# Shaping a minibinder for a MoaD/ThiS family protein

This site on a MoaD/ThiS family protein from Halobacteria poses a mixed chemical problem: aromatic rings lie among charged side chains, next to a tail ending in two glycines. A binder must cover greasy surface while compensating polar groups for the water they lose.

Target sequence: MEIQVYGQLRSVTGGKMVTLSPAEHTVRGVVTALRESYPKIDAHLIDCEGALRPSVRVVVNGEKATMDTDCPADADVKLFPAMQGG

Starting 91-residue binder: SLPWIDFVVGGKLVTVRAKEAERAERDGNTLIVYLKSGNILRLTMTPDDLRRSLSRIFRVSEEELLKYEIDDIAQELFDMLEEVIFEAAQQ

Predicted complex (target, then binder):
């Protein structure tokens, strides 16, 4: 499946579109596959406790998702890192 | 979770407050923000404005953004703006 990554995540992946083969079709499975393919991405996704940073957003088919959200192979998945604003 | 976003427009900061925005559209390098007041913000950005805006929001160096197509940067800013507006509406 393909996902879109934003901001500094693109610096780690080398591109906006990332092809993954998740072991399960959930956000958790996608994040696991991403971290296995790009271990340096943990600096942007994972807190010091090993959990997904609250500031990281996963959007599936236009809806904010949780780790248990279904991600079928044709889902539109966008992964946003921490964003700076007010 | 962001209460506002600063875009660089004509070299100056233009603030979009998430709770004041109803929706947005993109026309090339212009982000069009429809405010709940009925007013419309047209954020027409040069390539430099786009890179500086994205750099400020995502903490990516402007030097690195020189590798990106301008349309790609504009789309990334639009996608972010839509997400921020949508999240604010869920409050």
């Amino acid at each position: 499946m393909e996902i879109q990554v934003y901001g500094q995540l693109r610096s780690v992946t080398g591109g906006k579109m990332v092809t993954l083969s998740p072991a399960e079709h959930t956000v958790r499975g996608v994040v696991t596959a991403l971290r296995e393919s790009y271990p340096k991405i943990d600096a942007h996704l994972i807190d010091c406790e090993g959990a997904l940073r609250p500031s990281v957003r996963v959007v599936v088919n236009g809806e904010k998702a949780t780790m248990d959200t279904d991600c079928p192979a044709d889902a539109d998945v966008k992964l946003f890192p921490a964003m700076q604003g007010g | 979770s962001l209460p506002w976003i600063d875009f660089v427009v004509g070299g100056k900061l233009v603030t979009v407050r998430a709770k004041e925005a109803e929706r947005a559209e993109r026309d090339g390098n212009t982000l069009i923000v429809y405010l709940k007041s009925g007013n419309i913000l047209r954020l027409t950005m040069t390539p430099d404005d786009l890179r500086r805006s994205l750099s400020r929001i995502f903490r990516v160096s402007e030097e690195e953004l020189l590798k990106y197509e301008i349309d790609d940067i504009a789309q990334e800013l639009f996608d972010m703006l839509e997400e921020v507006i949508f999240e604010a509406a869920q409050q």

All structures and outcomes here are computed, and none has been confirmed by experiment. Each step makes one swap in the binder and compares it with the parent sequence, the best design up to that point.

## Step 1: p.Tyr68Ser

Q: Does p.Tyr68Ser enhance predicted affinity over the parent sequence?

A: No, predicted affinity is diminished. The binder's loop residue Tyr68 rests against target Arg10, and serine is probably too small to replace that ring. The variant cannot be placed reliably, so its contacts are unknown. Tyrosine stays.

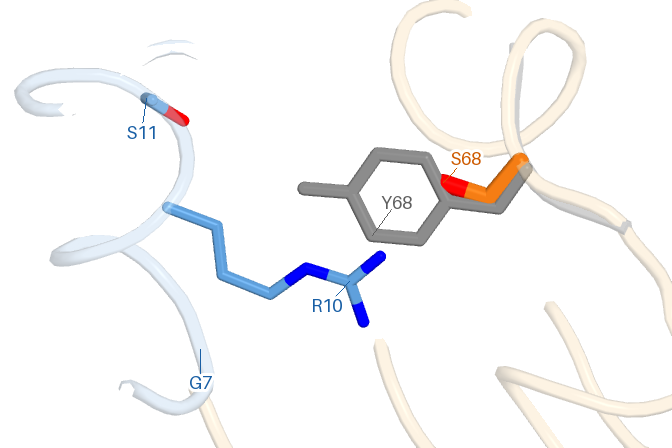
p.Tyr68Ser overlaid on the parent's pose near target Arg10 and Ser11, with the old side chain gray, the new one orange and target residues blue. These views use one predicted model apiece and draw its polar contacts as dashes; the text counts only contacts that most of the models share.

## Step 2: p.Phe86Tyr

Q: Would p.Phe86Tyr help or hurt the modelled interaction?

A: Neither, really. Both rings reach from binder helix 3 to target Glu63, and the added hydroxyl finds no hydrogen-bond partner on the target. The swap is set aside.

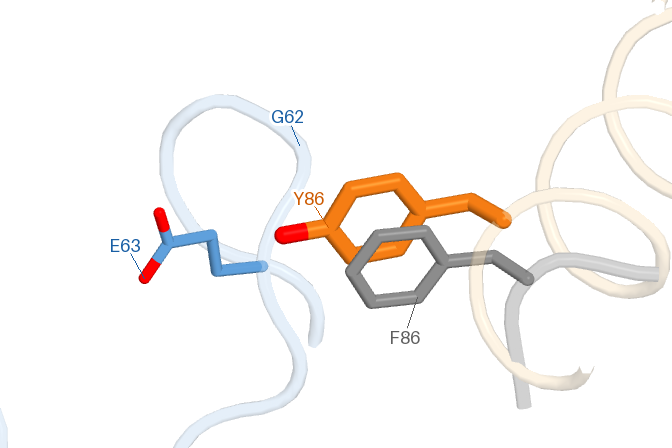
p.Phe86Tyr beside target Gly62 and Glu63.

## Step 3: p.Met80Trp

Q: Could p.Met80Trp cost the binder some of its predicted grip?

A: Yes, the predicted grip loosens. Met80, in binder helix 3, nestles against target Met83. The variant yields no trustworthy arrangement, but a rigid indole may crowd a space that suits flexible methionine. Methionine stays.

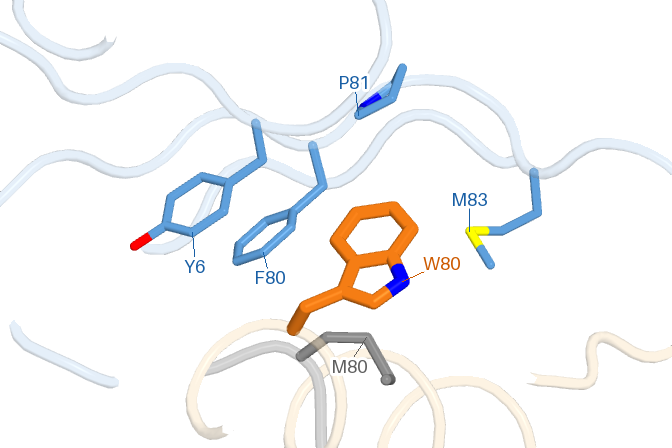
p.Met80Trp among target Tyr6, Phe80, Pro81 and Met83.

## Step 4: p.Tyr68Trp

Q: Judge p.Tyr68Trp: does computed binding drop?

A: No, it is predicted to climb. Tryptophan keeps the loop's contact with target Arg10, and binder Leu2 now touches target Gly86. A broader ring plausibly covers arginine better, which also fits serine's poor showing. Trp68 is carried forward.

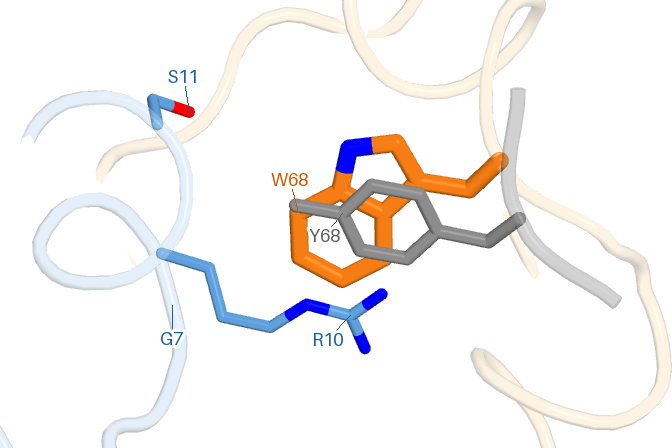
p.Tyr68Trp beside target Gly7, Arg10 and Ser11.

## Step 5: p.Glu83Leu

Q: Hypothetically, would p.Glu83Leu make predicted binding worse or better?

A: Far better, by prediction. In binder helix 3, glutamate lies against target Val59 and Phe80; leucine meets target Arg57 and Phe80. Binder Asp79 also gains contact with that phenylalanine, while binder Leu2 leaves target Gly86. Leucine probably avoids the cost of pressing a charge onto greasy surface. Leu83 is kept.

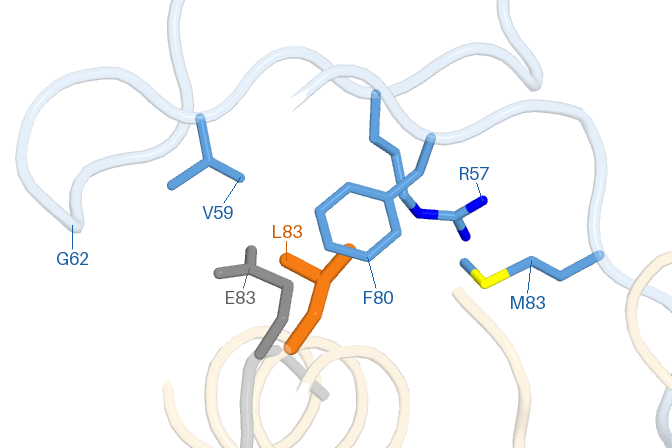
p.Glu83Leu among target Arg57, Val59 and Phe80.

## Step 6: p.Glu76Trp

Q: Does p.Glu76Trp show higher computed affinity than the parent sequence?

A: No, computed affinity is greatly diminished. Glu76, in binder helix 3, touches target Tyr6, hydrogen-bonds to the target's Gly7 backbone and forms salt bridges with target Arg10 and Lys16. Tryptophan removes the charge and adds bulk, both plausible causes, though its placement is uncertain. Glutamate stays.

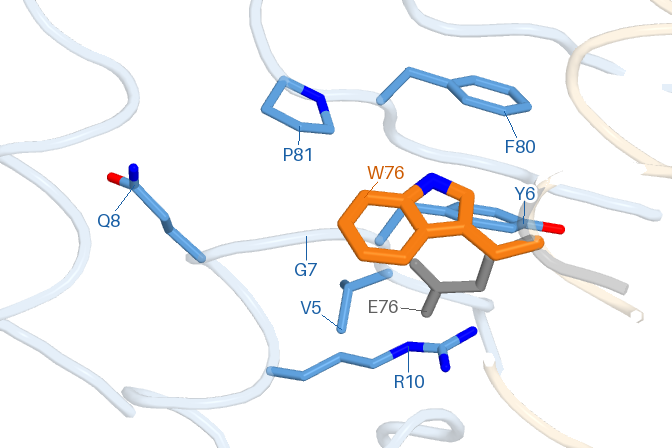
p.Glu76Trp near target Tyr6, Gly7 and Arg10.

## Step 7: p.Glu87Asp

Q: Would p.Glu87Asp help or hurt the predicted interaction?

A: It is predicted to hurt. Glu87, in binder helix 3, pairs with target Arg57 and Lys64 and also lies along the arginine. Aspartate keeps only the arginine salt bridge, apparently lacking the reach to do more. The longer acid stays.

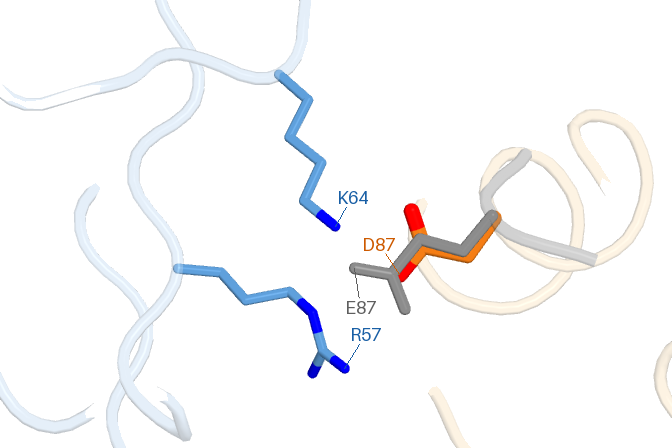
p.Glu87Asp with target Arg57 and Lys64.

## Step 8: p.Arg59Lys

Q: Could p.Arg59Lys loosen the modelled grip?

A: No, the modelled grip stays about as before. Either residue in this binder loop touches target Gln84 and hydrogen-bonds through its backbone to target Gln8, which may explain the tolerance. Small packing changes elsewhere bring no clear net effect. Arginine stays.

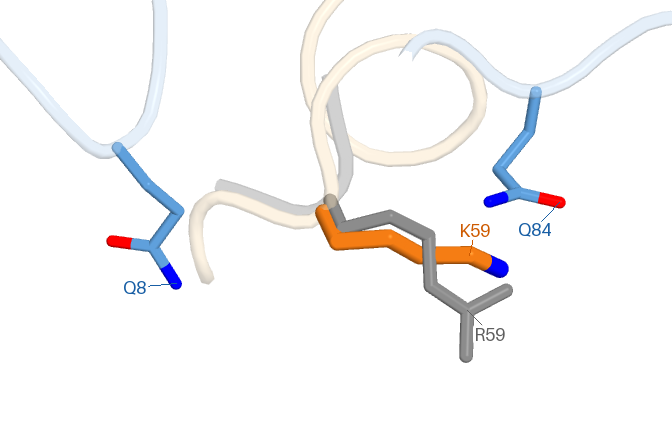
p.Arg59Lys with target Gln8 and Gln84.

## Step 9: p.Phe86Lys

Q: Judge p.Phe86Lys: does predicted binding fall?

A: No, predicted binding climbs. In the parent sequence, phenylalanine only grazes target Glu63 and Lys64. Lysine forms a salt bridge with target Glu63 and a hydrogen bond to the target's Gly62 backbone. These bonds, which neither ring makes, seem to outweigh lost packing between binder Asp72 and target Arg10. Lys86 is adopted.

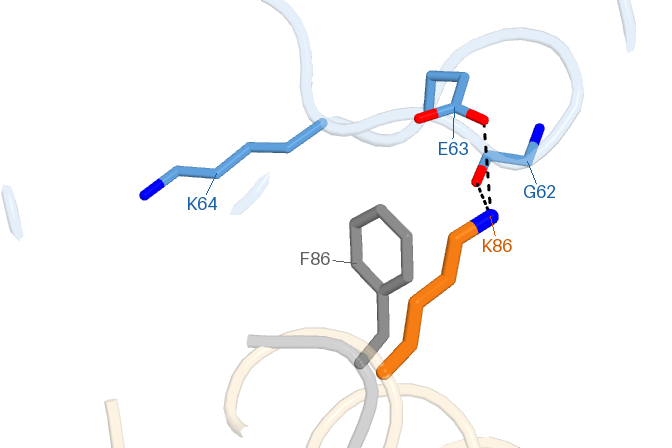
p.Phe86Lys beside target Gly62, Glu63 and Lys64.

## Step 10: p.Leu54Tyr

Q: Would p.Leu54Tyr be expected to make binding worse or better?

A: Better, as modelled. Leu54, in binder helix 1, makes no consistent contact with the target. Tyrosine reaches target Gly7, lying against it and hydrogen-bonding to its backbone, which glycine leaves accessible.

Other contacts shift and may contribute. Binder Leu2, Glu64 and Asp72 gain packing, binder Trp68 and Glu76 let go of target Gly7, and that Glu76 also loses its salt bridge to target Lys16. Tyr54 is carried forward.

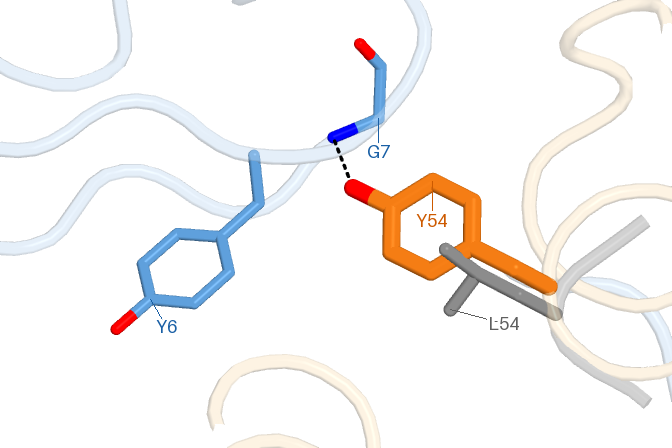
p.Leu54Tyr beside target Tyr6 and Gly7.

## Step 11: p.Pro3Lys

Q: Does p.Pro3Lys enhance modelled affinity?

A: No, modelled affinity is comparable. Both residues touch target Gly86 from the binder's opening loop. Lysine adds a backbone-to-backbone hydrogen bond there, perhaps offset by binder Leu2 losing contact with target Gln84. Proline stays.

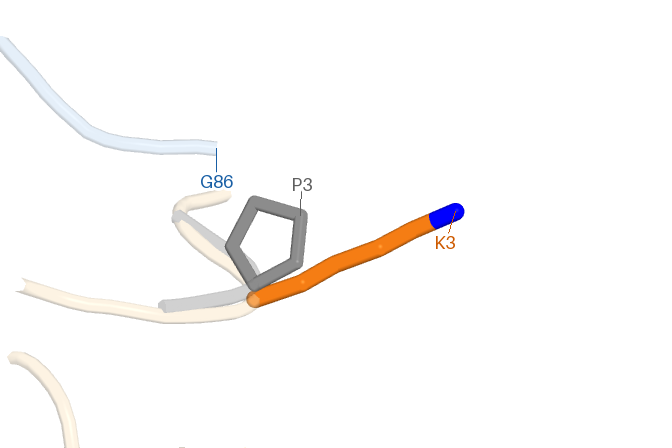
p.Pro3Lys beside target Gly86.

## Step 12: p.Glu76Met

Q: Would p.Glu76Met help or hurt the computed interaction?

A: It is expected to hurt. Methionine keeps the contact with target Tyr6 and leans on target Arg10, but cannot form glutamate's salt bridge with it. Packing seems an incomplete substitute for charge pairing. Glutamate stays.

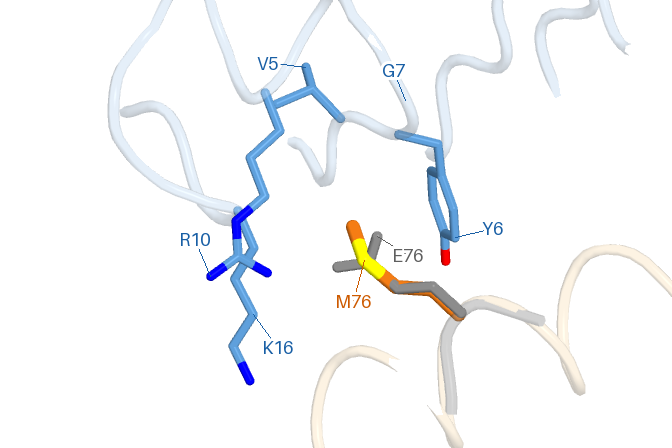
p.Glu76Met near target Tyr6, Arg10 and Lys16.

## Step 13: p.Glu76Ile

Q: Could p.Glu76Ile cost the binder some expected grip?

A: Yes, the expected grip loosens sharply. Isoleucine cannot supply the salt bridge to target Arg10, and no dependable pose emerges. All three uncharged replacements fare worse than glutamate, with flexibility perhaps softening the loss for methionine. The swap is dropped.

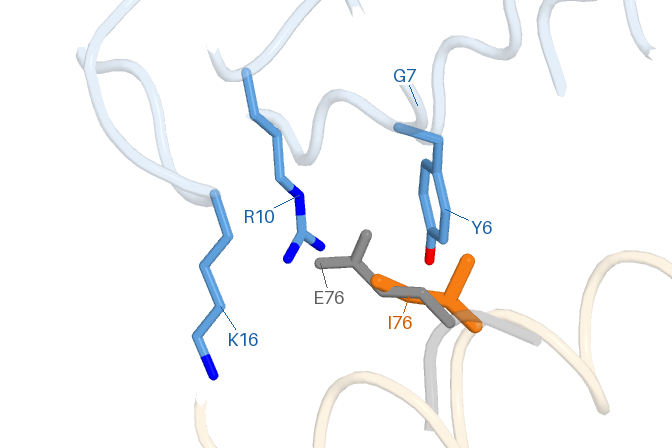
p.Glu76Ile near target Tyr6, Gly7 and Arg10.

## Step 14: p.Tyr54Thr

Q: Judge p.Tyr54Thr: does modelled binding drop?

A: Yes, modelled binding drops steeply. Threonine loses tyrosine's hold on target Gly7, probably because it is too short. Binder Glu76 regains its hydrogen bond there, but binder Glu64 parts from target Ser11, and binder Asp72 loses packing against target Lys16. Tyrosine stays.

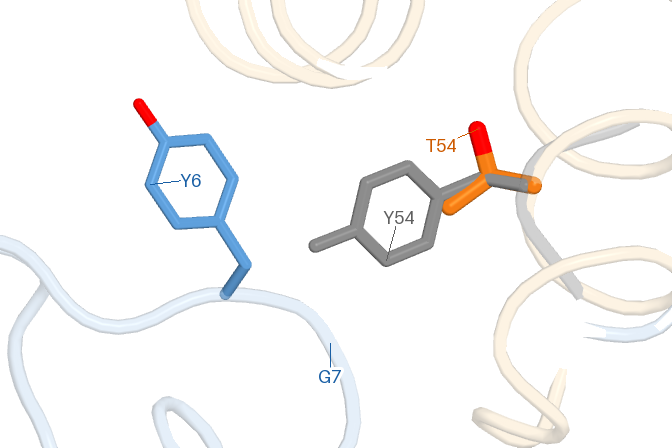
p.Tyr54Thr with target Tyr6 and Gly7.

## Step 15: p.Trp4Asn

Q: Hypothetically, would p.Trp4Asn worsen or improve computed binding?

A: Neither, according to the prediction. In binder strand 1, tryptophan touches target Gly85 and Gly86, and asparagine only the latter. Both make a backbone-to-backbone hydrogen bond with that last glycine, suggesting the main chain matters more than the ring. Tryptophan stays.

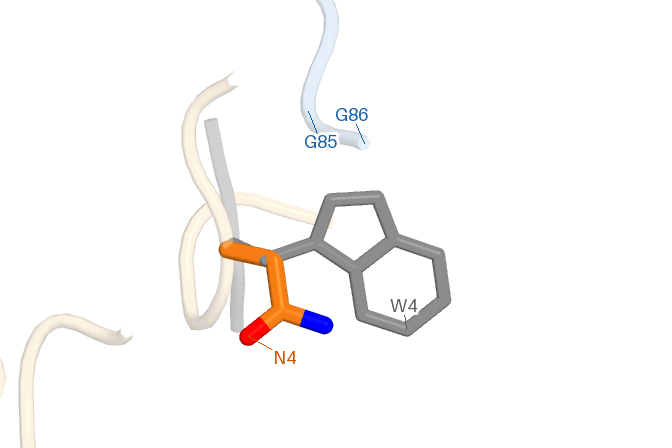
p.Trp4Asn beside target Gly85 and Gly86.

## Step 16: p.Tyr54Met

Q: Does p.Tyr54Met raise predicted affinity above the parent sequence's?

A: No, predicted affinity is diminished. Methionine only brushes target Gly7 and lacks tyrosine's hydrogen bond, although binder Trp68 and Glu76 recover their contacts there. Its longer reach may explain why it loses less than threonine. Tyrosine stays.

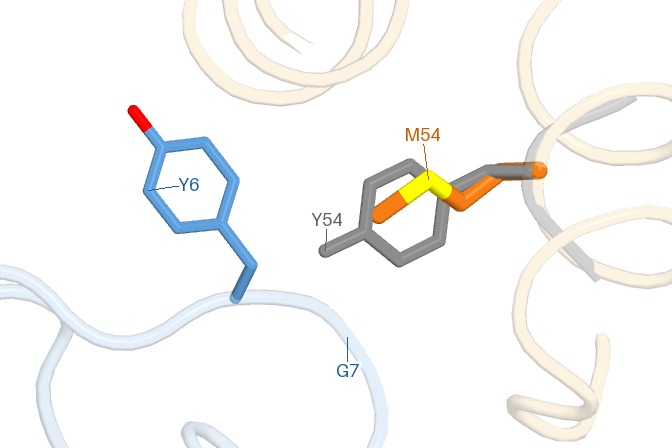
p.Tyr54Met with target Tyr6 and Gly7.

## The combined design: p.Leu54Tyr/p.Tyr68Trp/p.Glu83Leu/p.Phe86Lys

The best design in the series carries these four swaps. It is predicted to bind far better than the start, with a confidently modelled interface.

Final sequence: SLPWIDFVVGGKLVTVRAKEAERAERDGNTLIVYLKSGNILRLTMTPDDLRRSYSRIFRVSEEELLKWEIDDIAQELFDMLELVIKEAAQQ

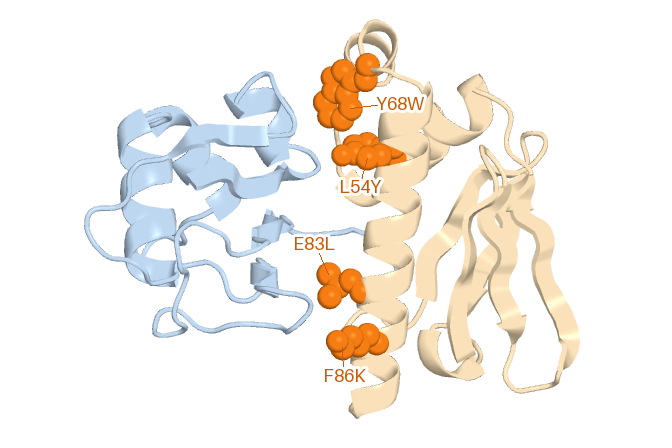
The whole final complex, with the target pale blue, the binder pale orange and side chains that differ from the start as orange spheres.

## What this target wants

Around target Gly7 and Arg10, the predictions favor a binder with tyrosine at 54 to reach the backbone, a broad aromatic ring at 68 and glutamate at 76. Further along binder helix 3, they favor methionine over tryptophan at 80, nonpolar leucine at 83 against target Phe80, lysine at 86 for target Glu63, and glutamate at 87 to span target Arg57 and Lys64.

Binder positions 3, 4 and 59 tolerate the swaps tried, each of which makes or keeps a backbone hydrogen bond. The predictions argue against short or purely greasy side chains at binder position 54, a small one at 68, uncharged ones at 76, extra bulk at 80, an acid at 83 and a shortened acid at 87.